A phenylalanine on one of the target's helices, with a leucine and a pair of arginines nearby, gave this site its character: a greasy patch with positive charge along one edge. The target was a DUF4031 domain-containing protein from Myxococcus, and the binder was a minibinder of 70 residues. Every structure I describe was computed, and every change in binding came from a model judging predicted interfaces, with nothing measured.

Here is the target: MTVYVDQLVPHPPPKDPATRRAGARHGHRWCHLLCDPDGEAELHAMAARIGLKREWFQAPPNASKPHYDLTPPVRADALAWGAVELERDGLRAYFARWNEHLAQRSAQR

And here is the starting design: QSKYYPELDLDFDVQWAGKPARLTARARMDKKTGKVVLLGPAKLDGKEISKKTAGIFMWQIEVEMDYKLQ

Backbone model:
């Protein structure tokens, strides 16, 4: 199972206080640590390796997809441990895989 | 002095239910929180979708807005 990082973007601070504090220390830039459908075990293993706390994990219903928020130094650590960088096309493909997974779950209801 | 970045019309390809579809929406992004607010129902191939289904696309909508705002 592959774990991904997306691109650092300058965003207004999110609602989450811990992410907001981390973003302020690093110029209000962050990205995400991501997984494919059914890849949460690998996501958590990478998060633990790079020093993230499990309580920072975000998933439904509080977020649309499982992820952790990353600051720039933690993003660099994830890449060093083998996370795959998603750029525009890769990120659109990531969304396509998730859309398909979620559509199947909606149809099985 | 707006709370939001300028509102945008979004129009991009997605995969849904095993096939390509065209997502359209009008939205604004809150400057303070980065949260996206839809200014009407989102549509797939011109047909309105439920809020639940739109929720699946909200992160992609945010990403596509970021691409346009750069």

That phenylalanine was F95. The binder laid a helix across it, touching it with W59, Q60 and V63. Farther along, the binder's E64 formed a salt bridge with the target's R92, and its Y67 rested against R88. A strand and loop, Q15 to G18, met the target around A96, N99, E100 and A103. Each step mutated the best design so far, which I'll call the template.

We begin with E62→K and Y67→R: predicted binding deteriorated versus the template. The binder lost a faint touch on the target's H11, and its new arginine brought positive charge close to R88, where the tyrosine had lain. The E64 salt bridge disappeared too. Repulsion seemed a likely cause, though the two mutations were not separated.

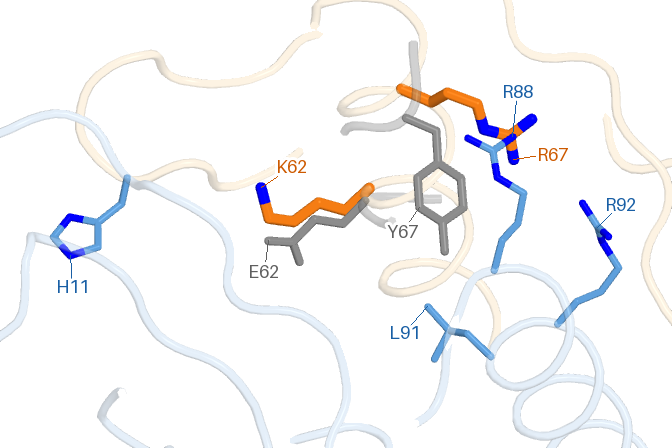
Y67→R and E62→K near the target's H11, R88, L91 and R92, with old side chains in gray, new ones in orange and target residues in blue. Each close-up shows one of several predicted models, with close polar atoms joined by dashes; the description keeps to bonds found in a majority of the models.

What happened to predicted binding with I56→F was that it stayed about the same. Both side chains leaned on the target's L102, so the larger ring apparently added little. The template kept its isoleucine.

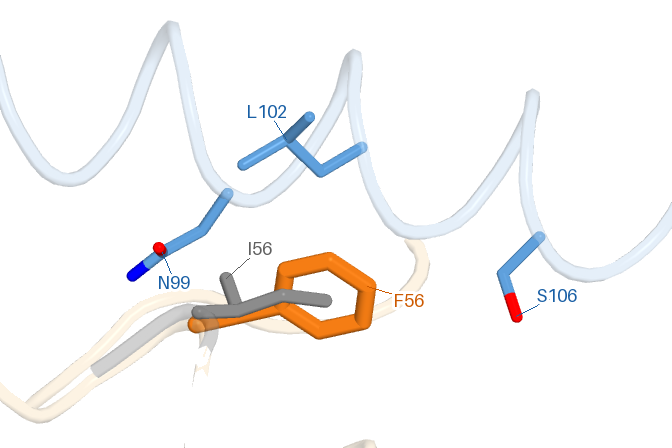
I56→F beside the target's N99, L102 and S106.

The variant with D66→S and Y67→H was predicted to lower affinity sharply. The aspartate had hydrogen-bonded to the target's H11, and the tyrosine had covered R88. With both replaced, the model could not place the binder reliably, so I can't divide the blame.

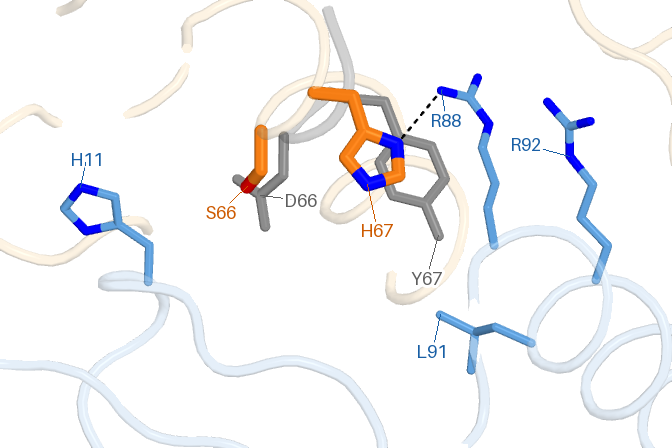
Y67→H and D66→S with the target's H11, R88, L91 and R92.

Next came K32→W and F57→Q, and predicted binding held roughly steady. The tryptophan settled against the target's P13, which the lysine had only grazed, while the glutamine gave up most of the phenylalanine's contact with N99. The binder's I56 also shifted from L102 to Y94, F95 and W98. Gains and losses may have cancelled, and neither mutation was kept.

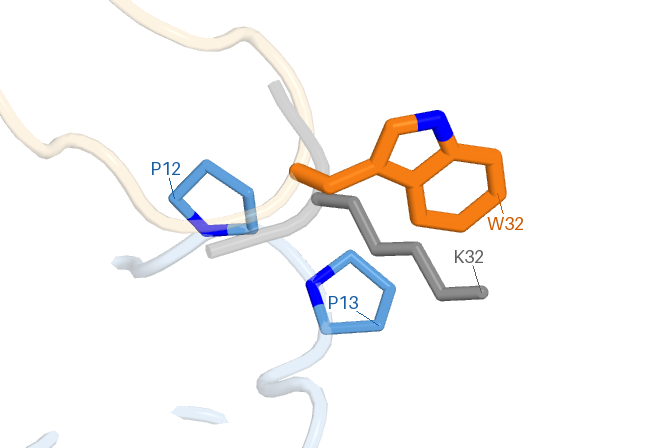
K32→W beside the target's P12 and P13.

With E64→Q, predicted binding went down a long way. Glutamine is nearly the shape of glutamate but has no charge to pair with the target's R92, and the binder no longer found a dependable position. That suggested the salt bridge was an anchor.

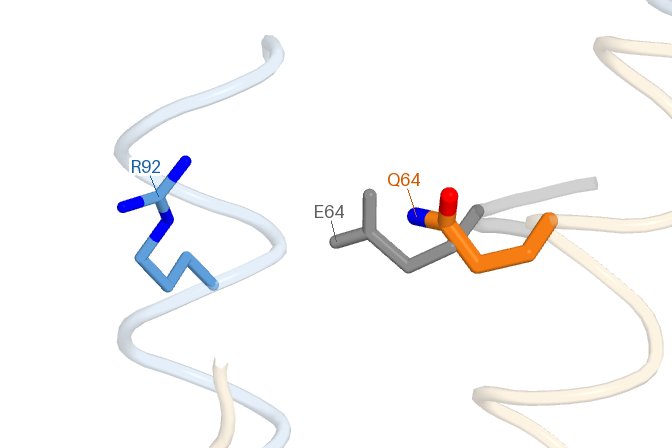
E64→Q opposite the target's R92.

Y67→Q came out as affinity-lowering in the prediction. The glutamine still lay against the target's R88, so contact alone was not enough. Perhaps the broad aromatic face of tyrosine suited the arginine better than a small amide did.

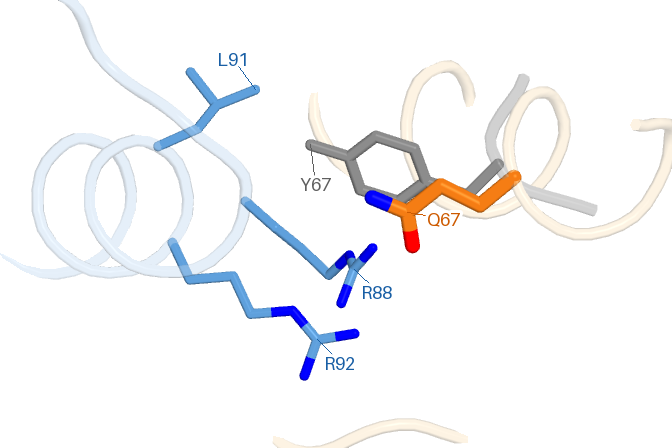
Y67→Q among the target's R88, L91 and R92.

For F57→Q with E64→D, predicted binding fell far below the template's. The old residues had met the target's N99 and R92, but the variant had no trustworthy placement. Since F57→Q had been tolerated in other company, suspicion fell on the aspartate, which keeps the charge but may be too short to reach R92.

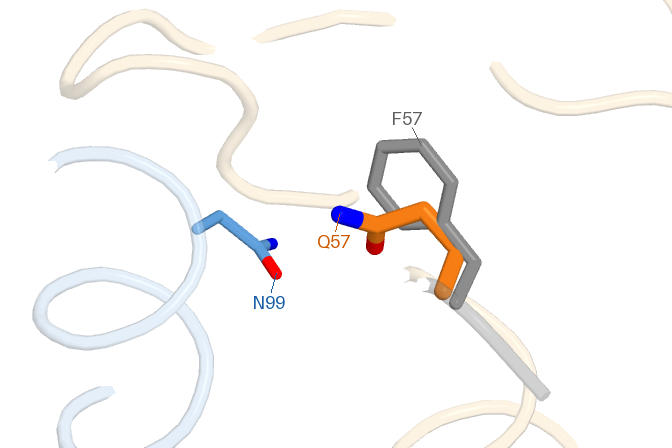
F57→Q near the target's N99, with the variant laid onto the earlier design's pose.

When A17→F and F57→S were combined, predicted binding dropped steeply. The alanine had just brushed the target's E100 and A103, and the phenylalanine had covered N99. The new arrangement was uncertain, so crowding in the loop and lost cover on the helix both remained possible explanations.

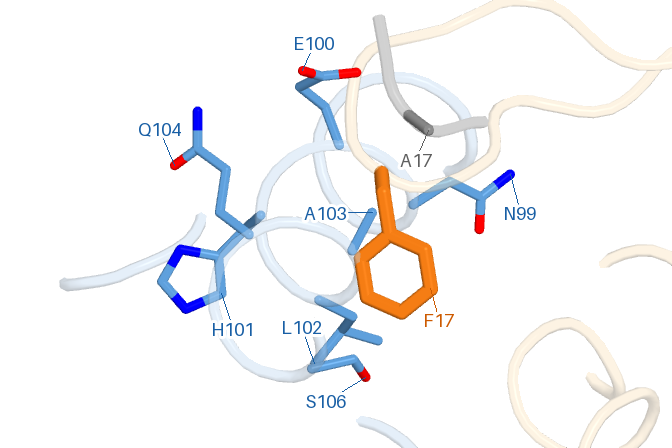
A17→F near the target's N99, E100 and A103, with the variant laid onto the earlier design's pose.

The pair W16→Y and Q60→E was predicted to weaken affinity greatly. The tryptophan had spanned the target's N99 and A103, and the glutamine had sat on F95. Here the model settled on no clear complex. A smaller ring might have cost contact, or a charge beside F95 might have been unwelcome.

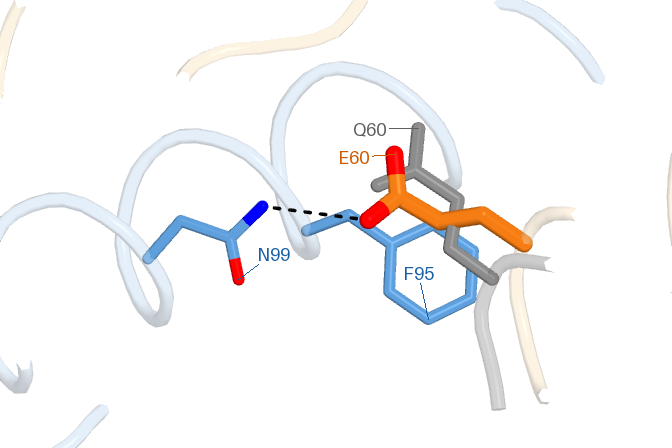
Q60→E next to the target's F95 and N99.

Then Y67→L: computed binding deteriorated badly. Where tyrosine had rested on the target's R88, leucine left the binder without a credible fit. Being hydrophobic was apparently not sufficient, as leucine offers an arginine neither a flat ring nor a polar tip.

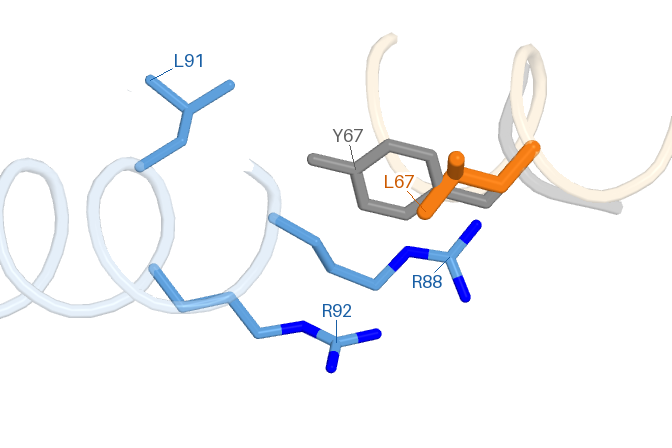
Y67→L near the target's R88, L91 and R92, with the variant laid onto the earlier design's pose.

What G18→R and K52→G did to predicted binding was to bring it down. The glycine's backbone had hydrogen-bonded to the target's E100, and the lysine had sat near the like-charged R109. The variant's placement was doubtful. The loop may have needed glycine's flexibility, or the new glycine may have loosened the helix.

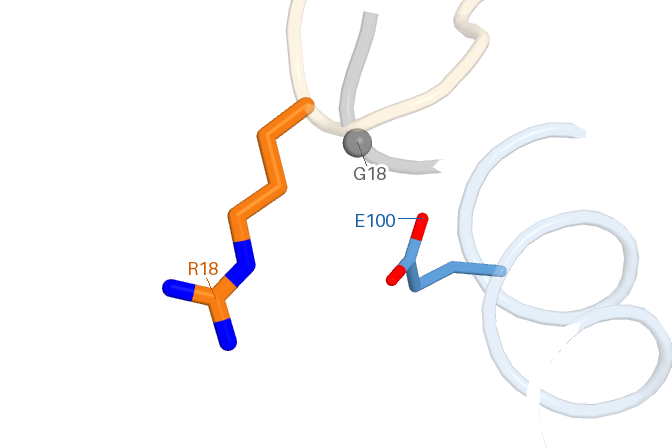
G18→R beside the target's E100.

The variant carrying V14→A and E62→P was computed to be strongly affinity-lowering, and it could not be docked with any assurance. The old residues had only skimmed the target's N99 and H11, so lost contacts explained little. Proline tends to disrupt a helix, although this pair could not establish that as the cause.

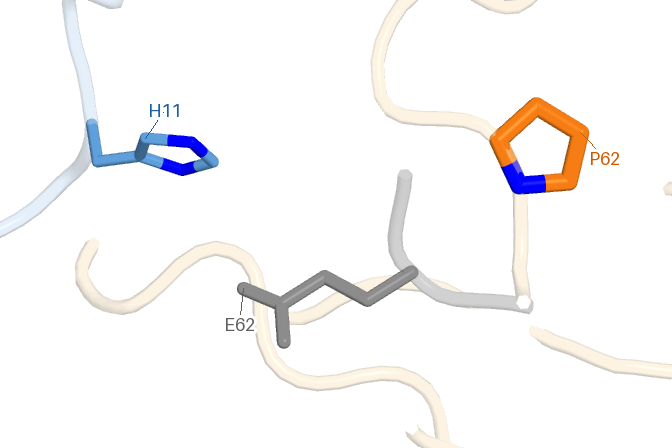
E62→P near the target's H11, with the variant laid onto the earlier design's pose.

With G34→R, predicted binding improved over the template. The glycine, on a binder strand, had hardly reached the target's P12. The arginine lay along P10 and hydrogen-bonded to its backbone, while the binder's Y67 gained contact with R92. A long side chain with donors at its tip seemed well suited to this proline-rich loop, whose backbone carbonyls can accept hydrogen bonds. This became the template.

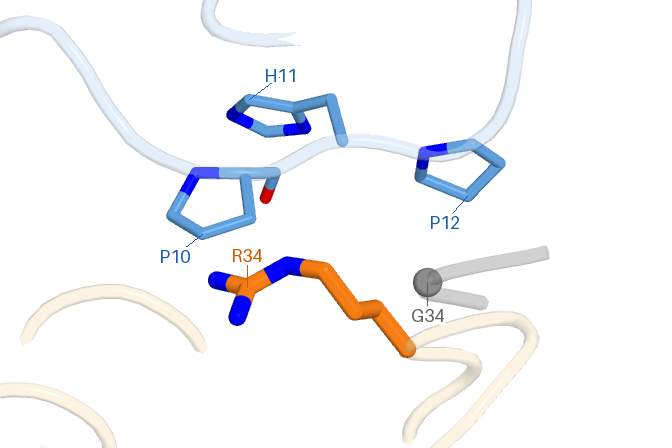
G34→R alongside the target's P10, H11 and P12.

Under K52→E and D66→M, predicted binding went up. In this template neither position held a steady contact with the target, and neither gained one, so the contacts did not explain the result. Both mutations were carried forward.

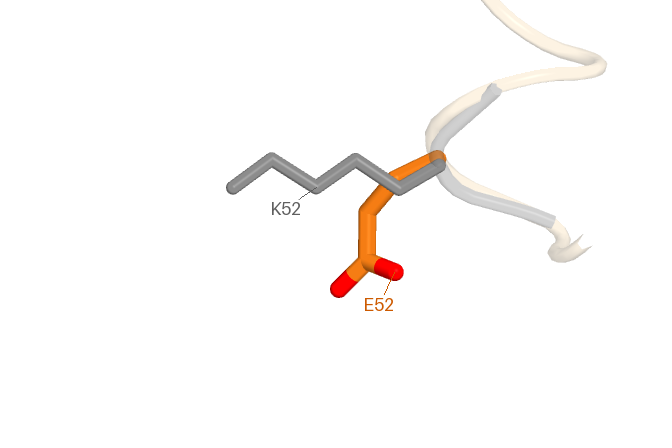
K52→E, with no target residue close enough to be drawn.

The combination of P20→T and A21→K was predicted to enhance affinity. Both positions lay on a binder strand, clear of the target before and after, but the nearby W16 picked up contact with the target's L102. Replacing a proline may have let the strand and loop settle differently, though neither mutation was tested alone. Both entered the template.

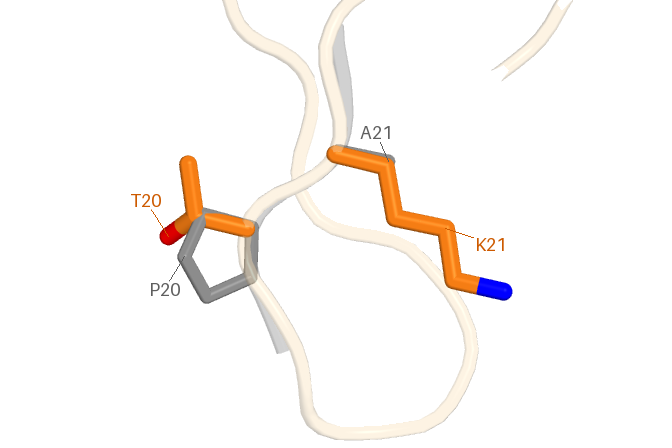
P20→T and A21→K, with no target residue near enough to appear.

For Q60→E together with Y67→H, predicted binding deteriorated. The glutamate kept the glutamine's contact with the target's F95 and its hydrogen bond to N99. The histidine, however, scarcely reached R88, where tyrosine had engaged both R88 and R92. The binder's Q15, W16 and A17 also lost their hold on E100. The smaller ring fitted the earlier losses at position 67, but the added charge could have contributed, and the template stood.

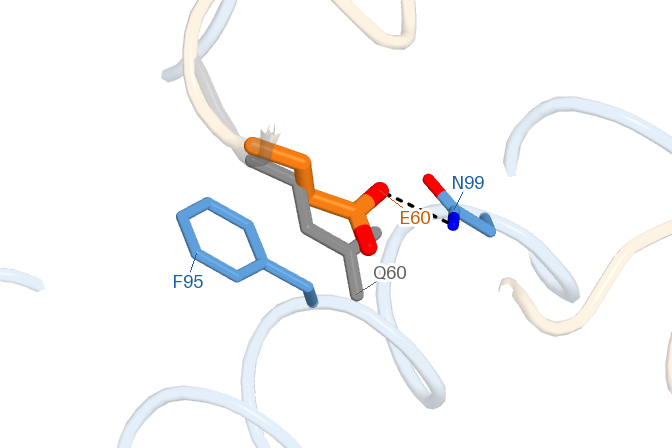
Q60→E shown against the target's F95 and N99.

What happened with E62→P alone was that predicted binding plunged, and the model lost its certainty about where the binder sat. The glutamate had made only glancing contact with the target's H11. More probably the proline, lacking a backbone amide hydrogen, distorted the helix that presented W59, V63 and E64.

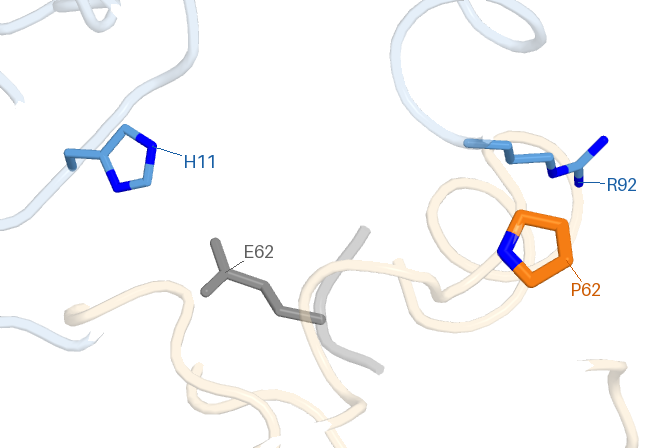
E62→P near the target's H11 and R92, with the variant laid onto the earlier design's pose.

The best design overall therefore carried P20→T, A21→K, G34→R, K52→E and D66→M. It was predicted to bind far better than the start, with a confidently modelled interface.

Here is its sequence: QSKYYPELDLDFDVQWAGKTKRLTARARMDKKTRKVVLLGPAKLDGKEISKETAGIFMWQIEVEMMYKLQ

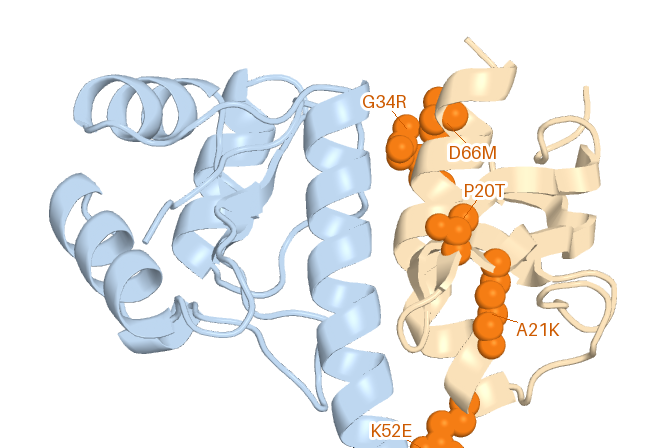
The whole final complex, with the target in pale blue, the binder in pale orange and the side chains that differ from the start as orange spheres.

So what did this target want? The predictions favored an unbroken binder helix covering the target's F95 with W59, Q60 and V63, the tryptophan also reaching the target's H32, L34 and K65. Of those, only Q60 was varied, and never alone. At the positive edge, they favored a full-length glutamate at binder position 64 for R92, and a tyrosine at 67 against R88 and R92. Position 56 accepted either hydrophobic side chain tried against L102.

On the flanks, the predictions favored an arginine at binder position 34, reaching the target's V9 and the backbone of P10. They also favored keeping W16 against N99, L102 and A103, with the small A17 and G18 beside it offering backbone hydrogen bonds to E100, although changes there were only tried in pairs.

The things to avoid, by these predictions, were a proline in the middle of the helix, neutralizing or probably shortening the acid at 64, and trading the tyrosine at 67 for something smaller, aliphatic or positively charged.